Reading a Minibinder Against a Listeria Outer Surface Protein, One Edit at a Time

The surface this binder covers is the open edge of a small fold. A strand at the very start of the target chain lies exposed, its backbone free to pair with a strand from a partner. Beside it runs a helix whose near face is mostly small and greasy, and at the far side sits a loop rich in aromatic residues. Acidic residues are scattered around the rim. The target is an outer surface protein from Listeria, and the binder is a minibinder of 68 residues. Nothing here was measured at the bench: the structures, the contacts and every effect on binding are computed predictions.

Target sequence: MLGISLYLQDLDNVSETVQAAHQNGFSSIFSSLHIPEESKIDYRARLEELGKAAQENNMTLILDISENALKKIQLSFENAEAIHEIGVTGLRIDYGIGIQQIALLSQKVTVYLNASTIDQPFFK
Starting binder sequence: MDKEFEAFFKLVRRVLKRIRKEAKGSKLEIWFSYRKDNLSYEAEVKVKGKSSKYYFSKDGKLLYAYES

Modelled complex:
Amino acid sequence: MLGISLYLQDLDNVSETVQAAHQNGFSSIFSSLHIPEESKIDYRARLEELGKAAQENNMTLILDISENALKKIQLSFENAEAIHEIGVTGLRIDYGIGIQQIALLSQKVTVYLNASTIDQPFFK
Amino acid sequence: MDKEFEAFFKLVRRVLKRIRKEAKGSKLEIWFSYRKDNLSYEAEVKVKGKSSKYYFSKDGKLLYAYES
């Protein structure tokens, strides 16, 4: 398995970058997303671009993000369908999530717990 | 596409060739990290439950490696 970590603030052209990764044999994208209190970047639009590009290239997209950051872009762990619809196929979560919430999320996305799973990316 | 990304993927192909040769057909999980402002590129490799991290200069020279 060949994965690439991409950061939304580093990408000038999301679609071209993802296509190039696919052409070079990458099958998985990891993106850790921290949203500052004040930012000029439209992170919702950038994430939607990344998710669309991943879908178009049949790549998995694992997002490492807090629920508070998700709420800043009008998403939440309570609506896993909305997360999946933008192209996110996995969520990496550090802690503070209950078993019932994990079960609901897992209906639509793969849940990675930072401390516990063999399938967890090498990133923290 | 940005020339920096082209150089990055050229480096990826070289590093992969080296890692696959050293692994001698073992199953690999490999992650590369691209950061626009970093002075180096990073690769993390899992083989047989062991994890190694490699740092390369932007011209492809191995700078540092460790097993964790």

In the starting design, the binder's first strand, from Leu28 to Tyr34, paired backbone to backbone with target Met1, Gly3 and Ser5. From that strand, binder Trp31 reached across Ile4, Phe30 and the aromatic loop at Phe122 and Phe123. The binder's first helix set Phe5, Phe8, Phe9, Val12 and Leu16 against the greasy ground around Ile4, Ala20 and Phe26. Just past the strand, Arg35 and Lys36 met target Asp10. Each trial below made its edits on the best design so far.

Trial 1 brought Tyr34Gln and Glu44Tyr. Tyr34, at the end of the first strand, shared backbone hydrogen bonds with target Ser5, while Glu44, on the second strand, lay against Phe122. The pair of edits was predicted to weaken binding, and the start remained the best design so far. The binder shifted on the target. Gln34 held no lasting contact and Tyr44 rested on Pro121. Arg35 lost both Tyr7 and its salt bridge with Asp10, and Lys36 moved off Asp10's hydrogen bond and onto Lys124. The lost charge pairing probably mattered, though which edit caused the shift is unknown.

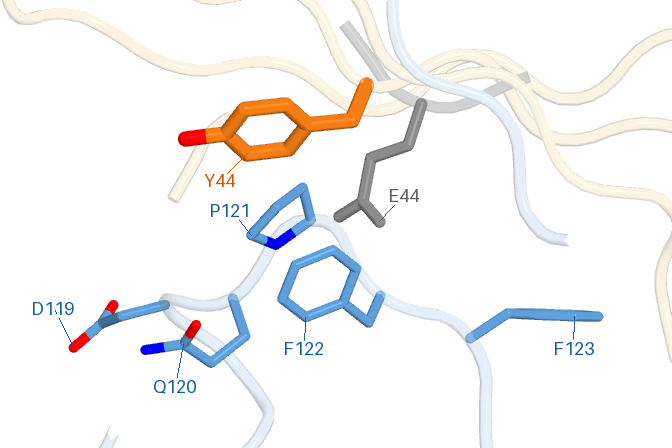
Close-up of the edit Glu44Tyr near target residues Pro121, Phe122 and Phe123, with the old side chain in gray, the new one in orange and the target's residues in blue. These views use one predicted model apiece and draw its polar contacts as dashes; the text counts only contacts that most of the models share.

Trial 2 combined Phe9Trp and Leu28Ile. Phe9, on the first helix, touched target Ile4, Ala20, Ala21, Asn24 and Phe26; Leu28, opening the first strand, bonded to Met1 through its backbone. This version scored below the best design so far in the predictions and was not kept. Trp9 still met the same five residues, and Ile28 kept its backbone bond. The losses lay nearby: binder Met1 gave up its backbone hydrogen bond to Glu16, Phe5 left Leu11, and Phe32 left Leu2. Perhaps the bulkier tryptophan crowded a space that phenylalanine already filled.

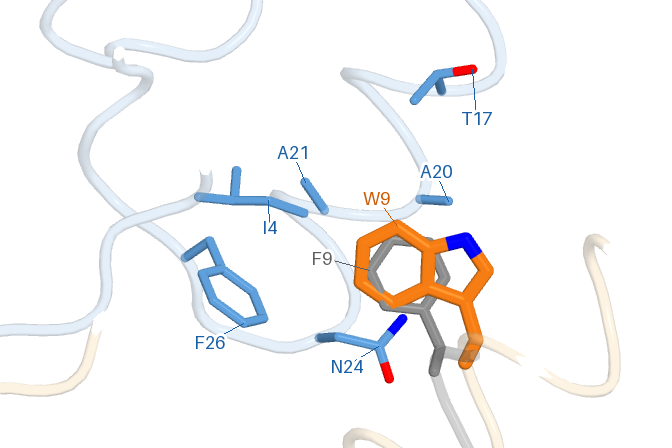
Close-up of the edit Phe9Trp beside target residues Ile4, Ala20, Ala21 and Phe26.

Trial 3 carried Phe9His, Leu16Ile and Lys36Ile. Phe9 had the five contacts just described, Leu16 sat further along the helix against target Leu2, and Lys36, in the loop after the first strand, lay along Asp10 with a backbone hydrogen bond to it. The predicted effect was strongly negative, and the starting design stayed in front. The model no longer settled on a trustworthy arrangement, so there are no new contacts to read. A polar histidine in a greasy spot is one plausible cause, but the three edits cannot be separated.

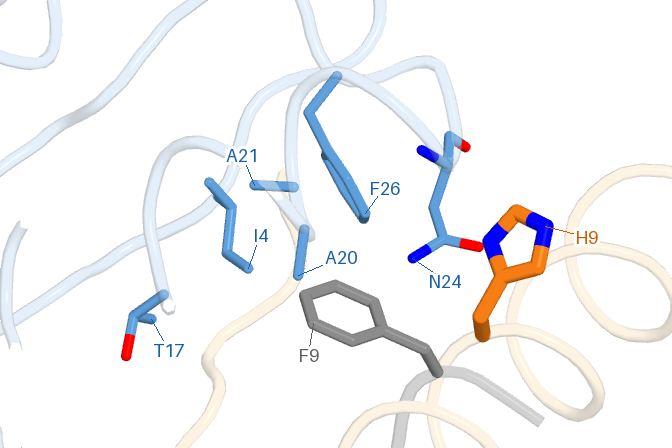
Close-up of the edit Phe9His beside target residues Ile4, Ala20, Ala21 and Phe26.

Trial 4 joined Leu16Asp, Glu29Ser and Arg35Val. Leu16 touched target Leu2, Glu29 on the first strand lay against Met1, and Arg35 combined contact with Tyr7 and a salt bridge to Asp10. The result was expected to be a weaker binder, and the best design so far did not change. Asp16 only grazed Leu2, while Ser29 found a hydrogen bond with Asp119. Val35 kept Tyr7, and Trp31 lost Phe122. Valine has no charge to offer Asp10, which may explain part of the drop.

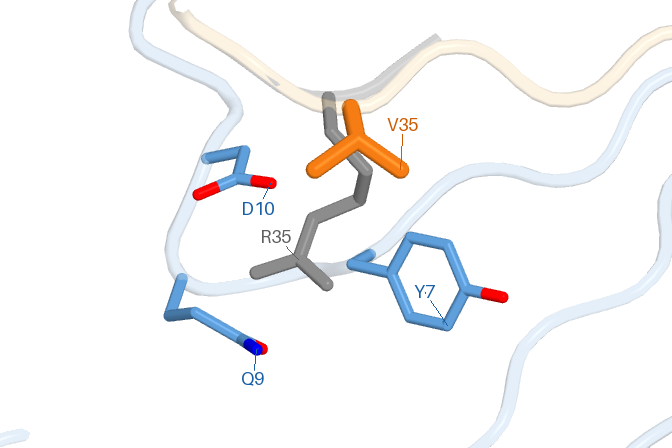
Close-up of the edit Arg35Val near target residues Tyr7, Gln9 and Asp10.

Trial 5 introduced Ser33Thr, Tyr64Arg and Ser68Asn. Ser33, on the first strand, only brushed target Ser5. Tyr64, on the fourth strand, and Ser68, at the chain's end, had no lasting contact with the target. Together the edits were predicted to strengthen binding, and all three were carried forward in a new best design so far. Thr33 now rested on Ser5 and Tyr34 gained Leu6, although Trp31 lost Phe122. Arg64 and Asn68 still met nothing on the target. Threonine's extra methyl group may have helped at the strand, but the gain belongs to the set.

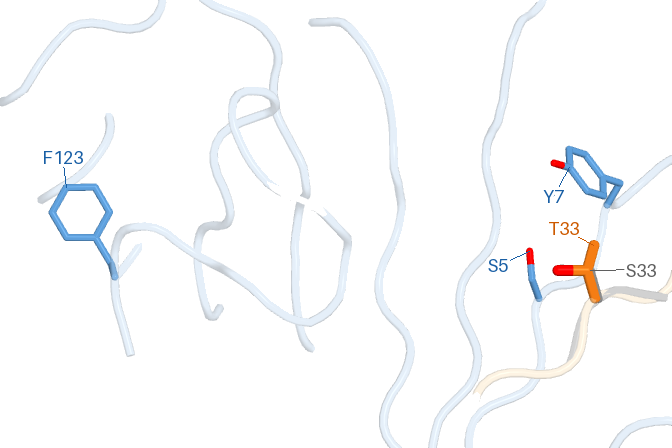
Close-up of the edit Ser33Thr near target residues Ser5, Tyr7 and Phe123.

Trial 6 paired Phe8Thr with Arg35Asn. Phe8, on the helix, pressed on target Ile4; Arg35 held Tyr7 and its salt bridge with Asp10. Predicted binding was greatly reduced, so neither edit was kept. The binder shifted again. Thr8 hardly reached Ile4, and Asn35 met nothing for long. Tyr34 lost its backbone bonds to Ser5 and its contact with Leu6. Thr33 did gain a hydrogen bond to Ser5, and Lys36 exchanged its backbone bond for a salt bridge with Asp10. The smaller, polar Thr8 probably gave Ile4 too little greasy cover, with the loss of Arg35's charge a second suspect.

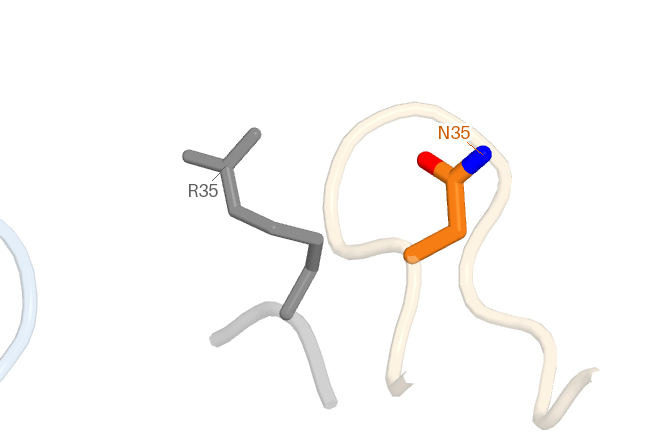
Close-up of the edit Arg35Asn, with the old binder laid onto the new pose and no target residue close enough to be drawn.

Trial 7 held Val12Leu, Leu16Asn and Thr33Ile. On the helix, Val12 touched target Phe26 and Leu16 touched Leu2; on the strand, Thr33 rested on Ser5. This design scored far below the best design so far, which stood. Yet Leu12, Asn16 and Ile33 all kept the partners of the residues they replaced. The contacts do not explain so large a predicted loss.

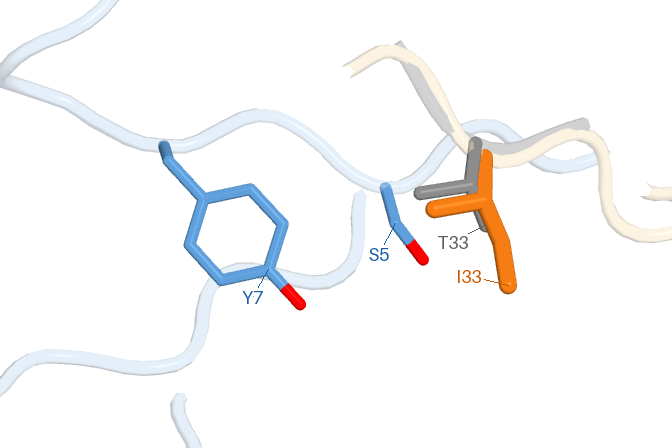
Close-up of the edit Thr33Ile near target residues Ser5 and Tyr7.

Trial 8 contained Phe5Leu and Arg14Lys. Phe5, near the start of the helix, touched target Leu6, Leu11 and Thr17, while Arg14, on the same helix, had no lasting contact. Predicted binding was improved, and both edits entered the best design so far. Leu5 kept only Thr17, and Lys14 still stood clear of the target. Fewer contacts alongside a better prediction is a puzzle that the interface does not solve.

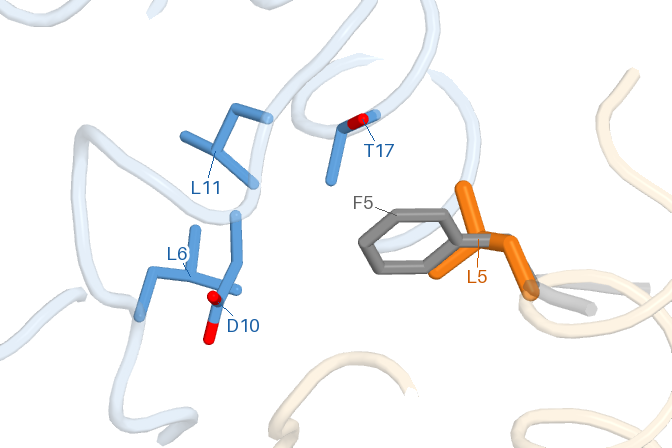
Close-up of the edit Phe5Leu near target residues Leu6, Asp10, Leu11 and Thr17.

Trial 9 put together Phe32Val, Glu42Ser and Lys46Glu. Phe32, on the first strand, touched target Leu2 and Phe26 and shared backbone hydrogen bonds with Gly3 and Ser5. On the second strand, Glu42 skimmed Pro121 and Phe122, and Lys46's side chain made a hydrogen bond to the backbone of Thr117. The combination was expected to be a weaker binder and was set aside. Val32 kept the backbone pairing and Phe26 but traded Leu2 for Ile4. Ser42 and Glu46 found no lasting partner, while Leu5 gained Glu16. The smaller valine may cover the greasy patch less well, but the lost Lys46 bond could also count.

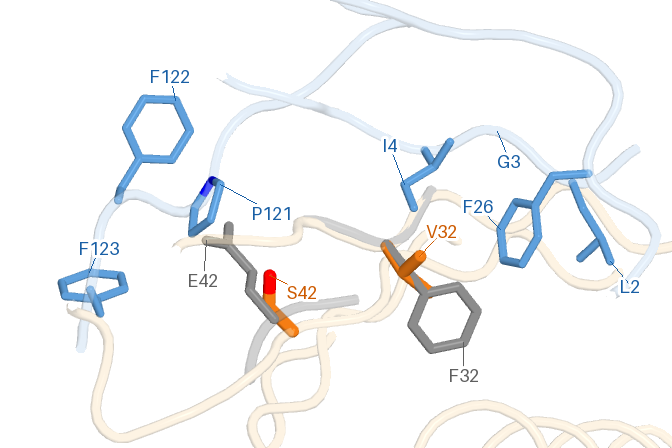
Close-up of the edits Phe32Val and Glu42Ser near target residues Leu2, Ile4, Phe26, Pro121 and Phe122.

Trial 10 consisted of Arg35Trp and Glu44Asn. Arg35 still joined Tyr7 to Asp10, and Glu44 now only skimmed target Pro121. The predicted effect was negative, and the best design so far held its place. Trp35 stayed on Tyr7 but left Asp10, and Lys36 lost its backbone bond to that same aspartate. Asn44 touched nothing for long, though Tyr34 gained Leu11. Tryptophan can supply aromatic surface but not positive charge, a likely reason for the weaker prediction.

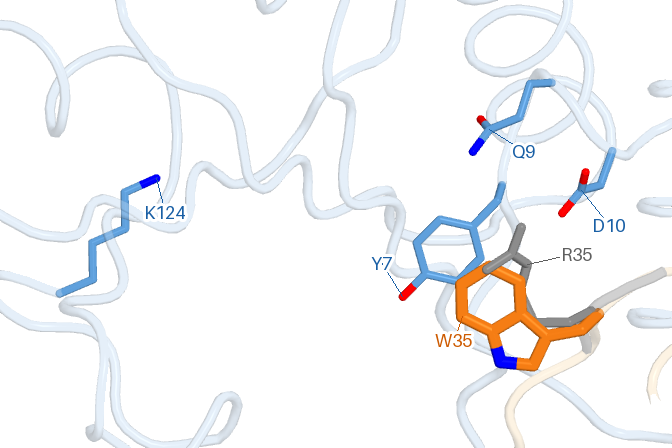
Close-up of the edit Arg35Trp near target residues Tyr7, Gln9, Asp10 and Lys124.

Trial 11 made Glu42Asn and Glu44Lys, both on the second strand. Glu42 had only a faint touch on target Pro121 and Phe122, and Glu44 one on Pro121. Predicted binding was essentially unchanged, and the edits were not carried forward. Neither Asn42 nor Lys44 found a lasting contact. The old residues had contributed so little contact that losing it may simply have cost little.

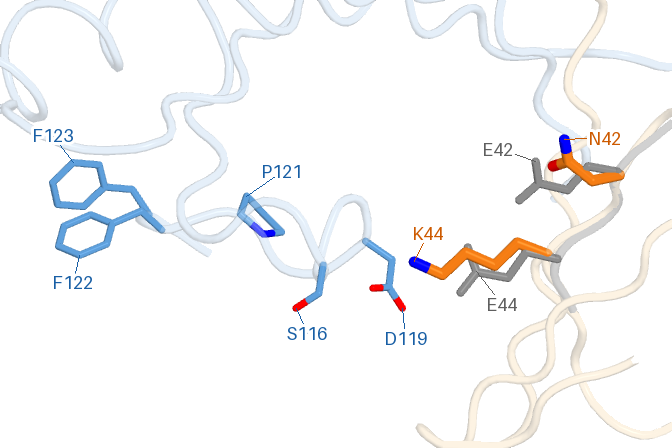
Close-up of the edits Glu44Lys and Glu42Asn near target residues Asp119, Pro121, Phe122 and Phe123.

Trial 12 matched Phe9Gln with Phe32Tyr. Phe9 remained against target Ile4, Ala20, Ala21, Asn24 and Phe26; Phe32 covered Leu2 and Phe26 while its backbone paired with Gly3 and Ser5. The design was predicted to bind far more weakly, leaving the best design so far as it was. No reliable placement emerged, so the new contacts cannot be described. Both edits put polar groups where greasy side chains had been, which may be the trouble, but the blame cannot be divided.

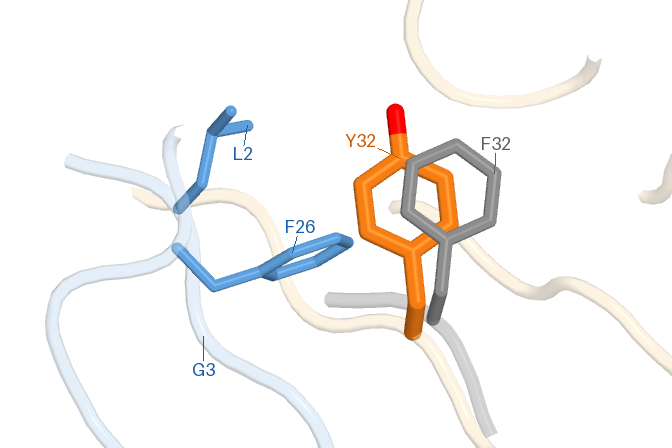
Close-up of the edit Phe32Tyr near target residues Leu2, Gly3 and Phe26.

Trial 13 tested Phe9Asn, Arg35Phe and Lys53Met. Phe9 and Arg35 had the contacts already described, and Lys53, on the third strand, lightly met target Pro121. Again the predicted effect was strongly negative, and nothing was kept. The model gave no dependable pose. Small, polar asparagine is a poor match for the greasy surroundings of Phe9, and this is a reasonable suspicion rather than a proven cause.

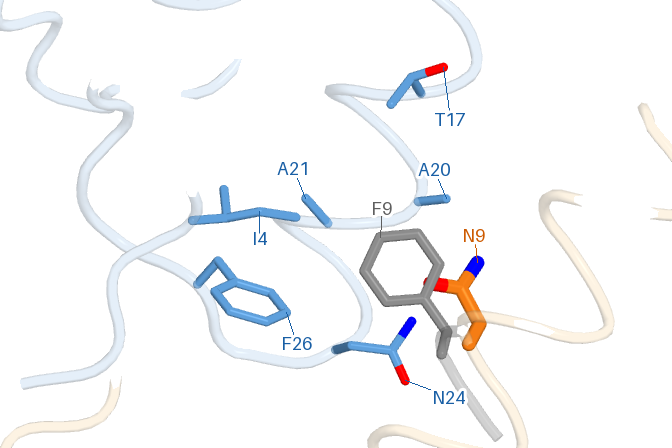
Close-up of the edit Phe9Asn beside target residues Ile4, Ala20, Ala21 and Phe26.

Trial 14 offered Met1Leu, Leu16Thr and Glu44Arg. Binder Met1 touched target Glu16 and made a backbone hydrogen bond to it, Leu16 touched Leu2, and Glu44 skimmed Pro121. The trio scored above the best design so far in the predictions and replaced it. Leu1 kept its hold on Glu16 and added Ala20, while Thr16 only grazed Leu2. Arg44 formed a hydrogen bond with Gln120 and lay against Gln120 and Phe123. Tyr34 also gained Leu11, and Ser51 gained Phe123. Arginine's long, polar side chain probably suits Gln120, though the credit remains shared.

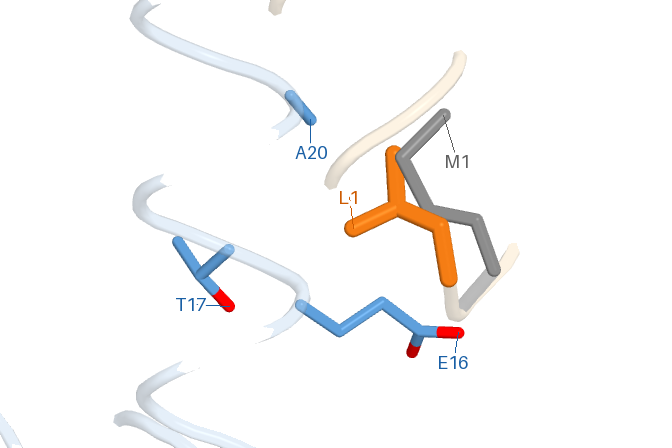
Close-up of the edit Met1Leu near target residues Glu16, Thr17 and Ala20.

Trial 15 assembled Arg13His, Trp31Gln and Val45Met. Arg13, on the helix, had a hydrogen bond with target Asn24. Trp31, central on the first strand, spread over Met1, Gly3, Ile4, Ser28, Ile29, Phe30 and Phe122. Val45, on the second strand, grazed Phe123. Predicted binding fell by a large margin, and the best design so far survived. His13 kept Asn24. Gln31 held only Gly3 and Ile4, plus a hydrogen bond to Ser5, and Met45 grazed Phe122 instead. Tyr34 lost Leu11 and Ser51 lost Phe123. Replacing a broad aromatic side chain with a smaller polar one likely uncovered much greasy surface.

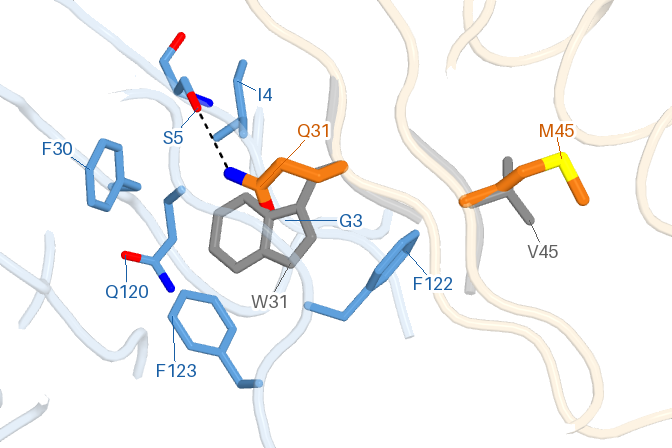
Close-up of the edits Trp31Gln and Val45Met near target residues Ile4, Ser5, Phe30, Phe122 and Phe123.

Trial 16 set Leu1Gly, Arg13Gln and Arg44Lys side by side. Leu1 held target Glu16 and Ala20, Arg13 held Asn24, and Arg44 held Gln120 and Phe123. The outcome was a predicted weakening, and the edits were dropped. Gly1 merely grazed Asp12, and binder Asp2 now sat near Glu16, another acid, instead of Asp12. Gln13 kept its hydrogen bond with Asn24, while Lys44 moved to Phe122 and lost Gln120. Glycine has no side chain to cover Ala20, one likely part of the loss.

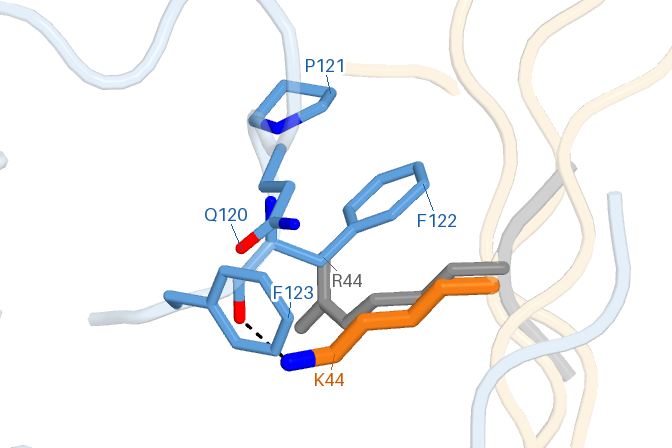
Close-up of the edit Arg44Lys near target residues Gln120, Pro121, Phe122 and Phe123.

The overall best was therefore the design from trial 14, predicted to bind far more strongly than the start. It carries Met1Leu, Phe5Leu, Arg14Lys, Leu16Thr, Ser33Thr, Glu44Arg, Tyr64Arg and Ser68Asn.

Final binder sequence: LDKELEAFFKLVRKVTKRIRKEAKGSKLEIWFTYRKDNLSYEARVKVKGKSSKYYFSKDGKLLRAYEN

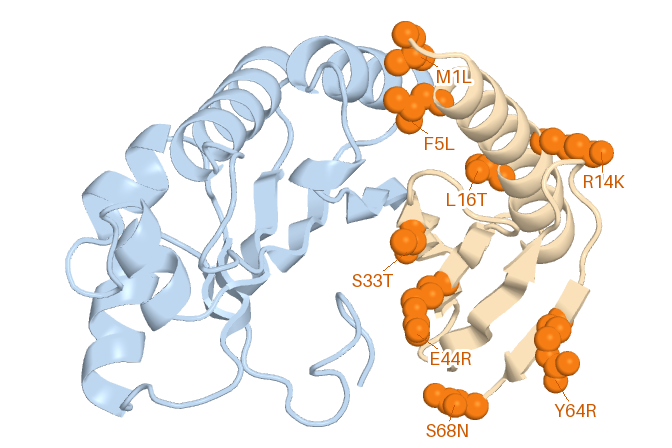
The whole final complex, with the target in pale blue, the binder in pale orange and the side chains that differ from the start as orange spheres.

What, then, does this target want from a binder? The predictions favor a first strand that pairs with the target's exposed edge, with broad, greasy side chains on it. Trp31 and Phe32 fill that role, and designs that replaced either one scored lower, always with other edits present. On the helix, Phe9 is the clearest anchor: tryptophan, histidine, glutamine and asparagine all appeared in weaker predictions, the three polar ones in much weaker ones. Phe8 seems to deserve the same care, on the evidence of one paired trial.

Position 35 favors arginine, which can meet Tyr7 and pair its charge with Asp10. Valine, asparagine, tryptophan and phenylalanine all came with losses. At position 44, arginine looks best, reaching Gln120 and Phe123; lysine was neutral in one setting and part of a decline in another. Leucine suits position 1, where it covers Ala20, and glycine is best avoided there.

Other places are more forgiving or less clear. Leucine at position 5 and threonine at 16 and 33 belong to the best design, but each arrived in company, so their separate worth is unknown. Above all, the predictions advise against putting small or polar side chains in the greasy center, or giving up the positive charge beside Asp10.